User: The target is a YokE-like PH domain-containing protein from Myroides.

Target sequence: MSGIIDMIKKFFVGSEEEMAEIKSKMKFLLGQSLNRQDVDEYAIVYGKTSKNANYIVSSTTTYYSYIVAFNKGTGEIIVVSTDYKLSSYGDPIFITNDSLKKAKLTMMGVVFSFDFKDKASLEFEVPEINTKMVNMGGGYELAISQREEAKAFKQFFKNKYNC

Starting nanobody, numbered sequentially along the chain: QVQLVESGGALVQPGGSLRLSCAASGFTVIRSRPRWYRQAPGKEREWVALIGPLDGSTKYEDSVKGRFTISRDDARNTVYLQMNSLKPEDTAVYYCAKPPHHVGDEVGVYWGQGTQVTVSS

The two are predicted to dock like this:
């Protein structure tokens, strides 16, 4: 059973070596966004969301990928926009008490949500496993296995925001 | 409504010094990665310097290392470029820039209107 599950996981997600490369690349992009060579004080997870727009003659789904960094000791959260191939990065978004109106875990504990005092918002899921199957259906998401990291982020979030 | 407004460009002699300012609004410079670019006549726009968020770590294009210093004033939400030992090759329009928070969406890099620096006898 476990050997077959591991083979399916390698096929649809990637090998352990590929997972290590992906996680190292997310760490590198975080460092680039912060202009730092060492970001070891942060744990890192992949975050994702999608948004649909419907037009009279078409519909569009936009896929968003995030590098989500957090520090259990300080409570810091930093979010960096990226693409599903990890080829680009945006300016860091610092989740700070002075900018944040409310943070919550919605949709039955699936969606992490931040509402800011300037009325901006940010939402994403942090999957334990995200497979290549979405991309085969025309989606644009990073295939990744991050079970322990995702559990750690959820526990950190619940502790920080009492939810 | 991100806005970037450069000032301080002037005509200076070779070997002279000049400080450029970039007043920012619609974002907080300490929590961003603002940059300076320049464009010489007939050339493509090139990166010059950046300053990282929070700790203010800096990075420079090789031809300006040791002569230019990027800095910021958090209270004024302003980025500076101190230019020393100026050379005729530094003649360009200098632009302040900020990358977007979200990739793939849209506007791309936010640019100021630029300020002219001319280094000439």
């Amino acid at each position: 059973m476990s050997g077959i599950i591991d083979m399916i996981k390698k096929f649809f997600v990637g090998s352990e070596e590929e997972m290590a490369e992906i996680k190292s690349k997310m760490k590198f992009l975080l460092g680039q966004s912060l202009n730092r060579q060492d970001v070891d004080e942060y744990a890192i997870v992949y975050g994702k969301t999608s948004k649909n727009a419907n037009y009279i003659v078409s519909s569009t789904t936009t896929y968003y990928s995030y590098i989500v960094a957090f520090n259990k000791g300080t409570g810091e959260i930093i979010v960096v926009s990226t693409d599903y191939k990890l080829s680009s990065y945006g300016d860091p978004i610092f989740i700070t008490n002075d900018s944040l109106k409310k943070a919550k875990l919605t949709m039955m504990g699936v969606v992490f949500s931040f509402d800011f005092k300037d009325k901006a918002s940010l939402e994403f899921e942090v999957p334990e496993i995200n497979t290549k199957m979405v991309n085969m259906g025309g989606g644009y998401e990073l295939a990744i296995s991050q079970r322990e990291e995702a559990k750690a982020f959820k526990q950190f979030f619940k502790n920080k925001y009492n939810c | 409504q991100v806005q970037l407004v450069e000032s301080g460009g002037a005509l200076v002699q070779p070997g002279g010094s000049l400080r450029l300012s970039c007043a920012a609004s619609g974002f907080t410079v300490i929590r961003s990665r603002p940059r300076w670019y320049r464009q010489a006549p007939g050339k493509e726009r090139e990166w010059v310097a950046l300053i990282g968020p929070l700790d203010g770590s800096t990075k420079y294009e090789d031809s300006v290392k040791g002569r230019f210093t990027i800095s910021r004033d958090d209270a004024r939400n302003t980025v500076y470029l101190q230019m020393n030992s100026l050379k005729p090759e530094d003649t360009a329009v200098y632009y302040c820039a900020k990358p977007p928070h979200h990739v793939g969406d849209e506007v791309g890099v936010y640019w100021g209107q630029g300020t002219q620096v001319t280094v000439s006898s």

Reply: All structures and binding effects here are predictions from modelled interfaces, not measurements.

User: What is your verdict on P99R: a help, a hindrance, or neither?

Reply: A predicted hindrance. The binder's Pro99, in CDR3, rests against the target's Asp91. With arginine, no reliable binding pose emerges, so the cause is unclear.

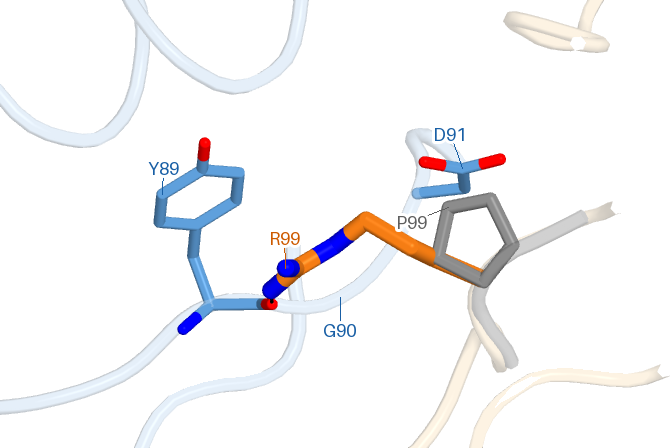
P99R near target Tyr89, Gly90 and Asp91, with the old side chain gray, the new one orange and target residues blue. Dashes in these pictures mark polar contacts in a single prediction; some don't hold up in repeat predictions, and the text doesn't count them.

User: Does D105V disrupt association with the target?

Reply: Yes, predicted association is severely disrupted, and the binder cannot be confidently placed. Its Asp105, in CDR3, has no steady target contact, so the contacts don't explain this.

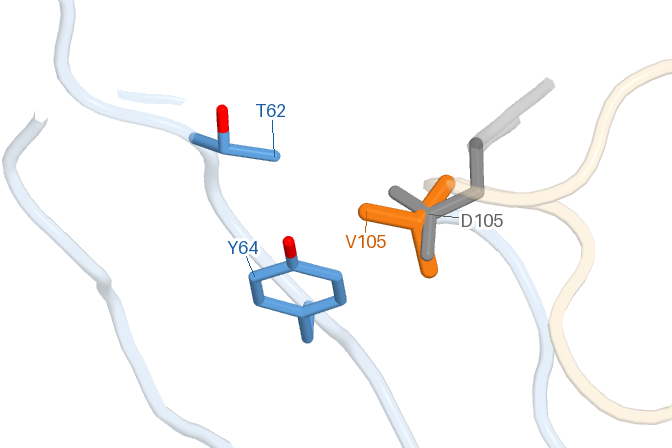
D105V beside target Thr62 and Tyr64.

User: How does P53A look for binding?

Reply: Very poor; predicted binding deteriorates sharply. Pro53 in CDR2 sits against the target's Leu34 and Phe94, while alanine yields no dependable pose. The ring probably both fills this hydrophobic patch and shapes the loop.

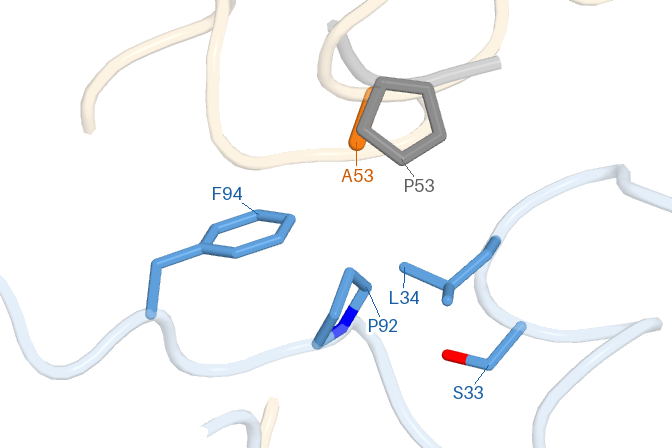
P53A with target Leu34, Pro92 and Phe94.

User: Would ordering H101F give me a better binder?

Reply: Yes, a better one is predicted, and it becomes the incumbent. His101 in CDR3 touches the target's Asp91 and Ile93 and hydrogen-bonds to the Asp91 backbone. Phenylalanine trades the Asp91 contacts for target Tyr66, Val79, Val80 and Ser81, a largely nonpolar patch. The binder's His102 also gains packing against target Tyr64 and a hydrogen bond to Tyr66, so the loop may sit better overall.

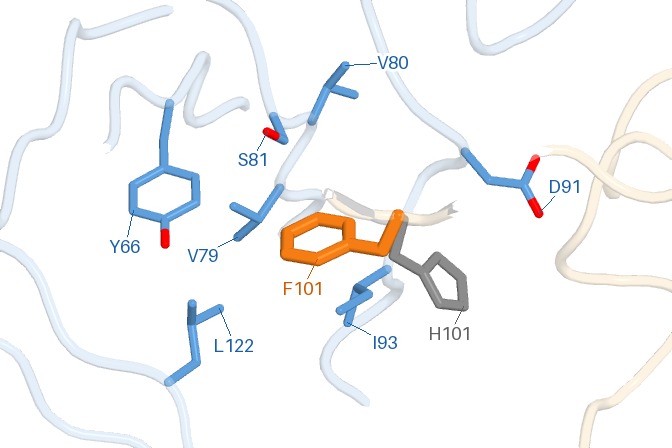
H101F among target Tyr66, Val79, Val80, Ser81, Asp91 and Ile93.

User: What does R33Q do to the strength of the complex?

Reply: It is predicted to strengthen it, and is carried forward. Like arginine, this CDR1 glutamine hydrogen-bonds to the target's Gln32 backbone and, through its own backbone, to Asp91. It adds a bond to the target's Ser33 backbone, while the binder's Arg35 takes over the bond to target Tyr89. The shorter amide may fit better, although some contacts elsewhere disappear, including binder Arg31's salt bridge to target Asp98.

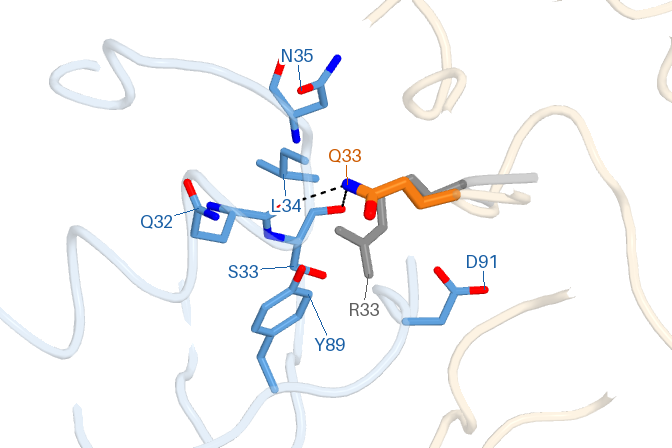
R33Q with target Gln32, Ser33, Tyr89 and Asp91.

User: Are F101R and D105R together a help, a hindrance, or neither?

Reply: A hindrance, by prediction. In this incumbent's model, Phe101 touches target Asp91 and Ile93; arginine keeps only Ile93. The binder's Arg105 newly touches and hydrogen-bonds to target Tyr64, but its His102 loses packing against target Tyr66. Neither substitution can be blamed alone.

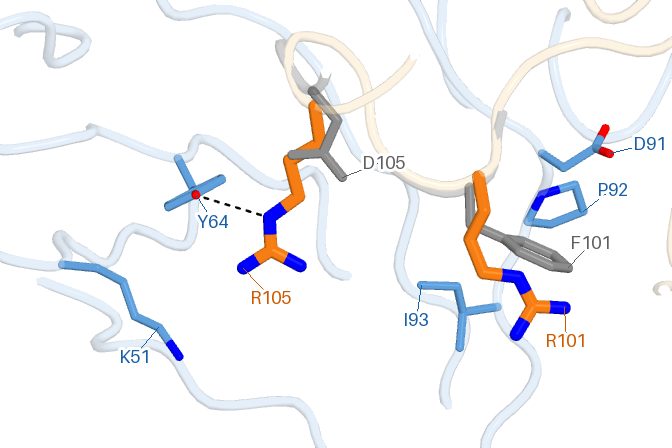
F101R and D105R with target Tyr64, Asp91 and Ile93.

User: Does F101H disrupt association?

Reply: Yes, modelled association suffers greatly. Both rings lie against target Asp91 and Ile93 here, so the contacts don't explain the gap, though it agrees with the earlier preference for phenylalanine over histidine.

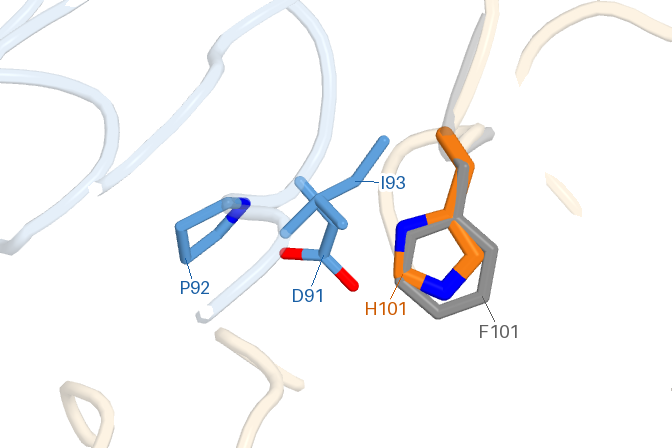
F101H beside target Asp91, Pro92 and Ile93.

User: How does V103N look?

Reply: Poor, with a large predicted loss. Val103 in CDR3 nestles among the target's Ser81, Thr82, Ser88 and Tyr89, its backbone hydrogen-bonding to Ser81. Asparagine gives no trustworthy pose, suggesting that this niche prefers a compact nonpolar side chain.

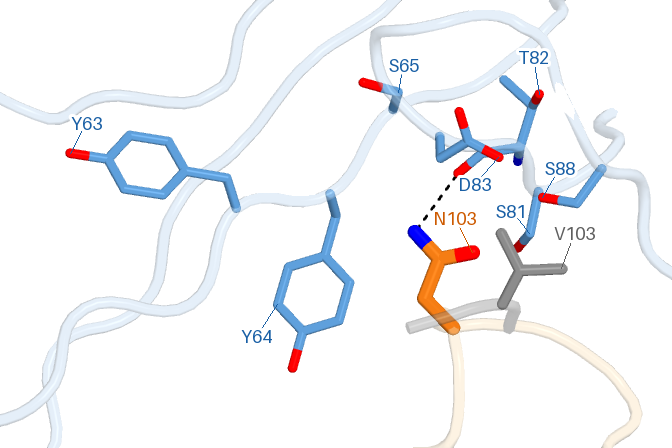
V103N near target Ser81, Thr82 and Ser88.

User: Would R35Y give me a better binder than I have now?

Reply: No, an equivalent one is expected, so the incumbent stays. Arg35 in CDR1 hydrogen-bonds to target Tyr89, whereas tyrosine finds no steady partner. The binder's Phe101 gains contact with target Val80 and Leu122, which may compensate.

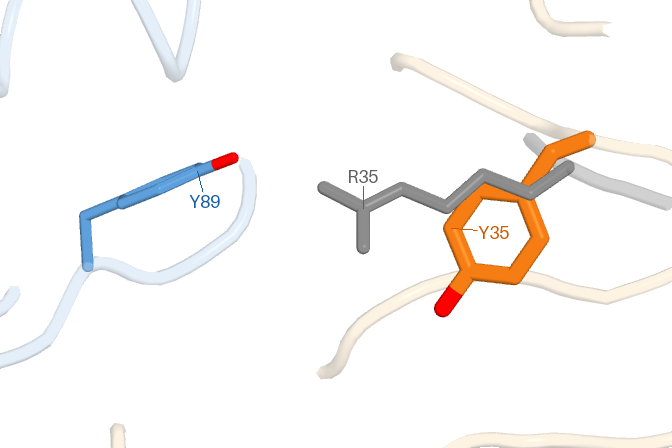
R35Y beside target Tyr89.

User: What does S57Y do to the strength of the complex?

Reply: It weakens the modelled complex. Ser57 in CDR2 hydrogen-bonds with target Asn35 through both side chain and backbone; tyrosine instead leans on target Arg36. Its bulk seems to shift the binder: CDR1 gains contacts, including target Phe116 and Asp118, but loses hydrogen bonds to target Gln32 and Asp91.

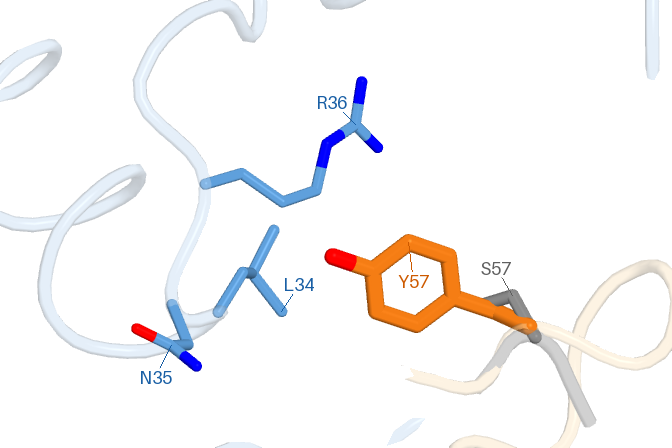
S57Y near target Leu34, Asn35 and Arg36, with the old binder laid onto the new pose.

User: What is your verdict on R31Y?

Reply: A predicted help, giving a new incumbent. This CDR1 tyrosine keeps arginine's contact with target Phe94 and adds Thr96, while the binder's Phe101 picks up target Val80 and Leu122. An aromatic ring plausibly covers Phe94 better than a flexible, charged chain.

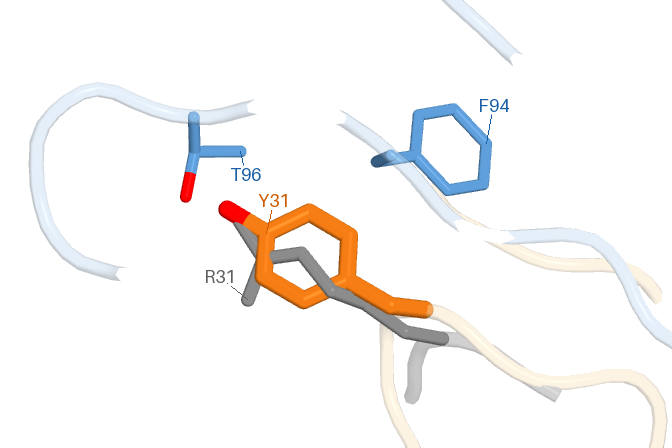
R31Y with target Phe94 and Thr96.

User: Does I30R disrupt association?

Reply: No, predicted association is promoted, and the substitution is kept. Neither residue at this CDR1 position steadily touches the target, so the contacts offer no explanation.

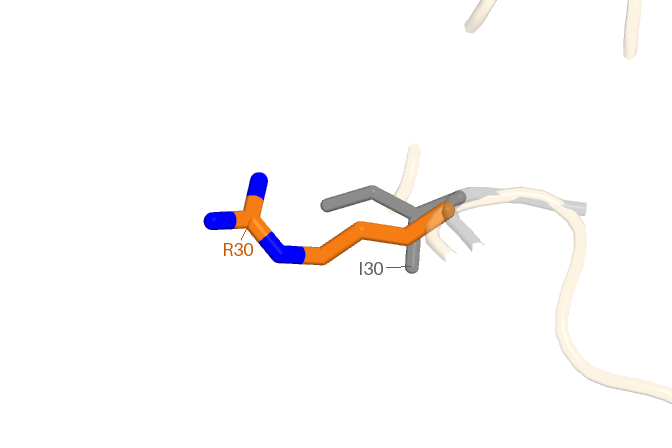
I30R, with no target residue close enough to draw.

User: How does F101D look for binding?

Reply: Unremarkable, with predicted binding about unchanged, so Phe101 stays. Aspartate gives up the ring's broad packing and sits near the like-charged target Asp91. The binder's His102 loses target Tyr64, while its Val103 gains packing against target Ser81. These contacts don't explain the tolerance, but the ring appears dispensable.

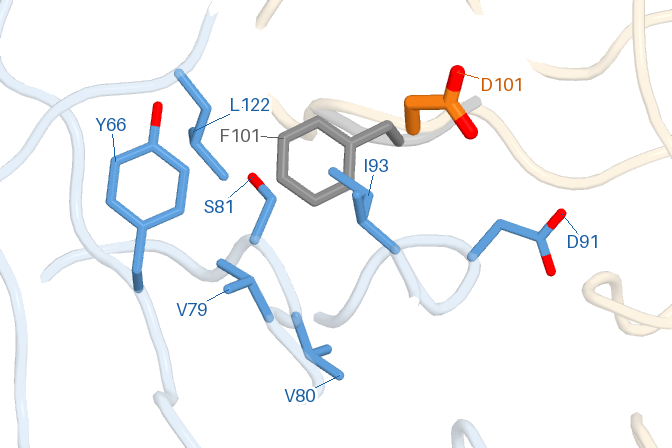
F101D among target Tyr66, Val79, Asp91, Ile93 and Leu122.

User: Would ordering S32K give me a better binder?

Reply: No, a far worse one is predicted. Ser32 in CDR1 hydrogen-bonds to target Asp91. Lysine merely lies against that residue and bonds to the target's Pro92 backbone instead. Despite its complementary charge, it is probably too long for this spot.

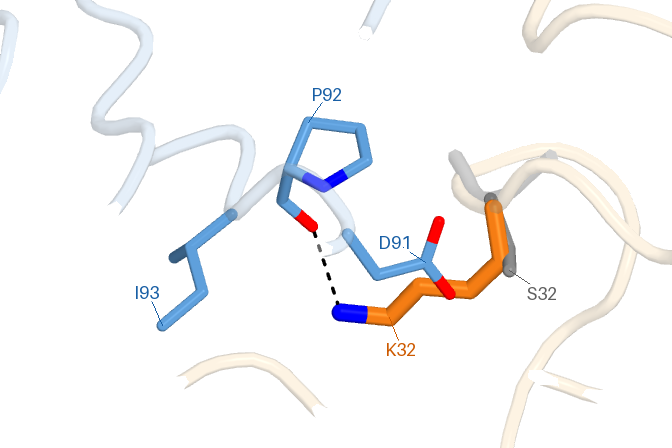
S32K with target Asp91, Pro92 and Ile93.

User: What does K98Y do to the strength of the complex?

Reply: It is predicted to weaken it greatly. Lys98 in CDR3 forms a salt bridge with target Asp91, which neutral tyrosine cannot replace. No convincing pose remains, suggesting that the charge pair is an anchor.

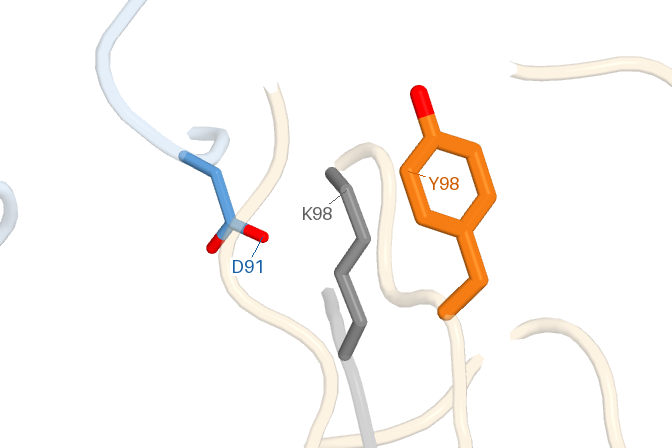
K98Y beside target Asp91.

User: Do R35Q and F101S together help or hinder?

Reply: Neither, really, in the predictions, so the incumbent stands. Gln35 loses arginine's faint contact with target Tyr89, and Ser101 retains only target Ile93 from the ring's patch. The binder's His102 loses target Tyr64 and Tyr66, while its Val103 gains packing against target Ser81. Why the losses cost so little is unclear.

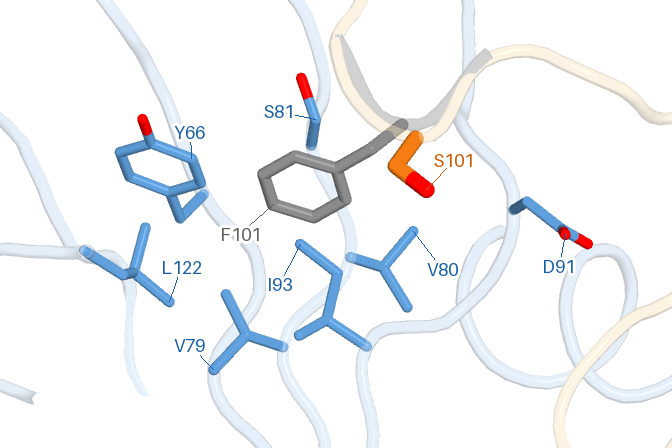
F101S among target Tyr66, Ser81 and Ile93.

User: Does combining Y31G and F101P disrupt association?

Reply: Yes, computed association is badly disrupted. Gly31 only grazes target Pro92 and Phe94, where tyrosine covers Phe94 and Thr96. Pro101 just brushes target Ser81, Gly90, Asp91 and Ile93. The binder's His102 and Val103 change contacts as in the previous design. Lost CDR1 packing or altered loop shape could be responsible, but the substitutions aren't separated.

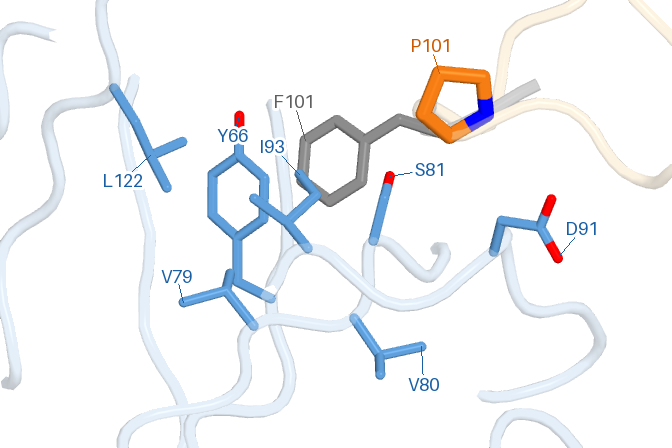
F101P among target Tyr66, Ser81, Asp91 and Ile93.

User: How do P99W and H102Q look together?

Reply: Promising: predicted binding improves, and both are kept. Trp99 exchanges proline's contact with target Asp91 for packing against Tyr89. Gln102 keeps histidine's contact with target Tyr64 and hydrogen bond to Tyr66, loses the Tyr66 packing, and adds a bond to Ser81. The binder's Val103 also gains packing against that serine. Aromatic contact, the added hydrogen bond, or both may contribute.

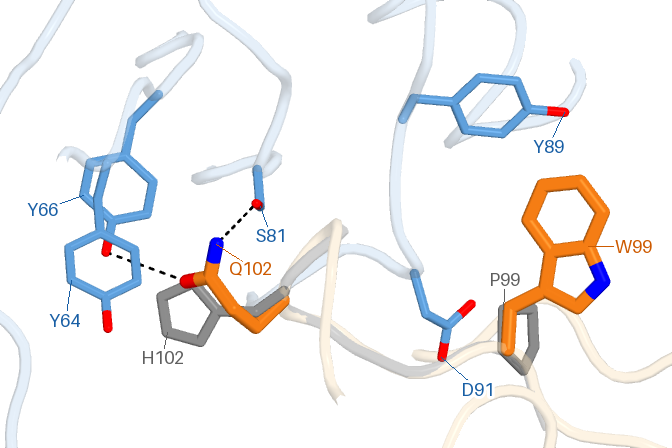
P99W and H102Q with target Tyr64, Tyr66, Ser81, Tyr89 and Asp91.

User: Which design is best overall?

Reply: This incumbent, carrying I30R, R31Y, R33Q, P99W, H101F and H102Q. It is predicted to bind far better than the start, with a confidently modelled interface.

Final sequence: QVQLVESGGALVQPGGSLRLSCAASGFTVRYSQPRWYRQAPGKEREWVALIGPLDGSTKYEDSVKGRFTISRDDARNTVYLQMNSLKPEDTAVYYCAKWPFQVGDEVGVYWGQGTQVTVSS

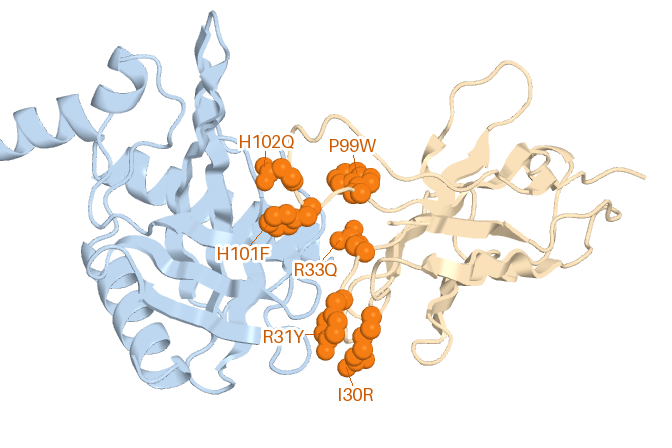
The final complex, with the target pale blue, the binder pale orange and side chains that differ from the start as orange spheres.

User: What does this target want from a binder?

Reply: The predictions favor a polar network around the target's Asp91: a salt bridge from the binder's Lys98, a hydrogen bond from its small Ser32, and backbone bonds from its Gln33 and Pro100. They also favor neutral hydrogen-bonding side chains, with Gln33 reaching the target's helix backbone and Ser57 meeting target Asn35.

For packing, they favor the binder's aromatic Tyr31 and rigid Pro53 on target Phe94, and its compact Val103 beside target Ser81 and Tyr89. On the binder, Trp99 and Gln102 are supported as a pair, and Arg30 and Asp105 are preferred without steady contacts. Position 101 prefers phenylalanine to histidine yet tolerates aspartate, and position 35 is forgiving.

The predictions disfavor long or bulky replacements for the binder's Ser32 and Ser57, removing Lys98's charge, trimming Pro53, and placing arginine at 99, asparagine at 103 or valine at 105.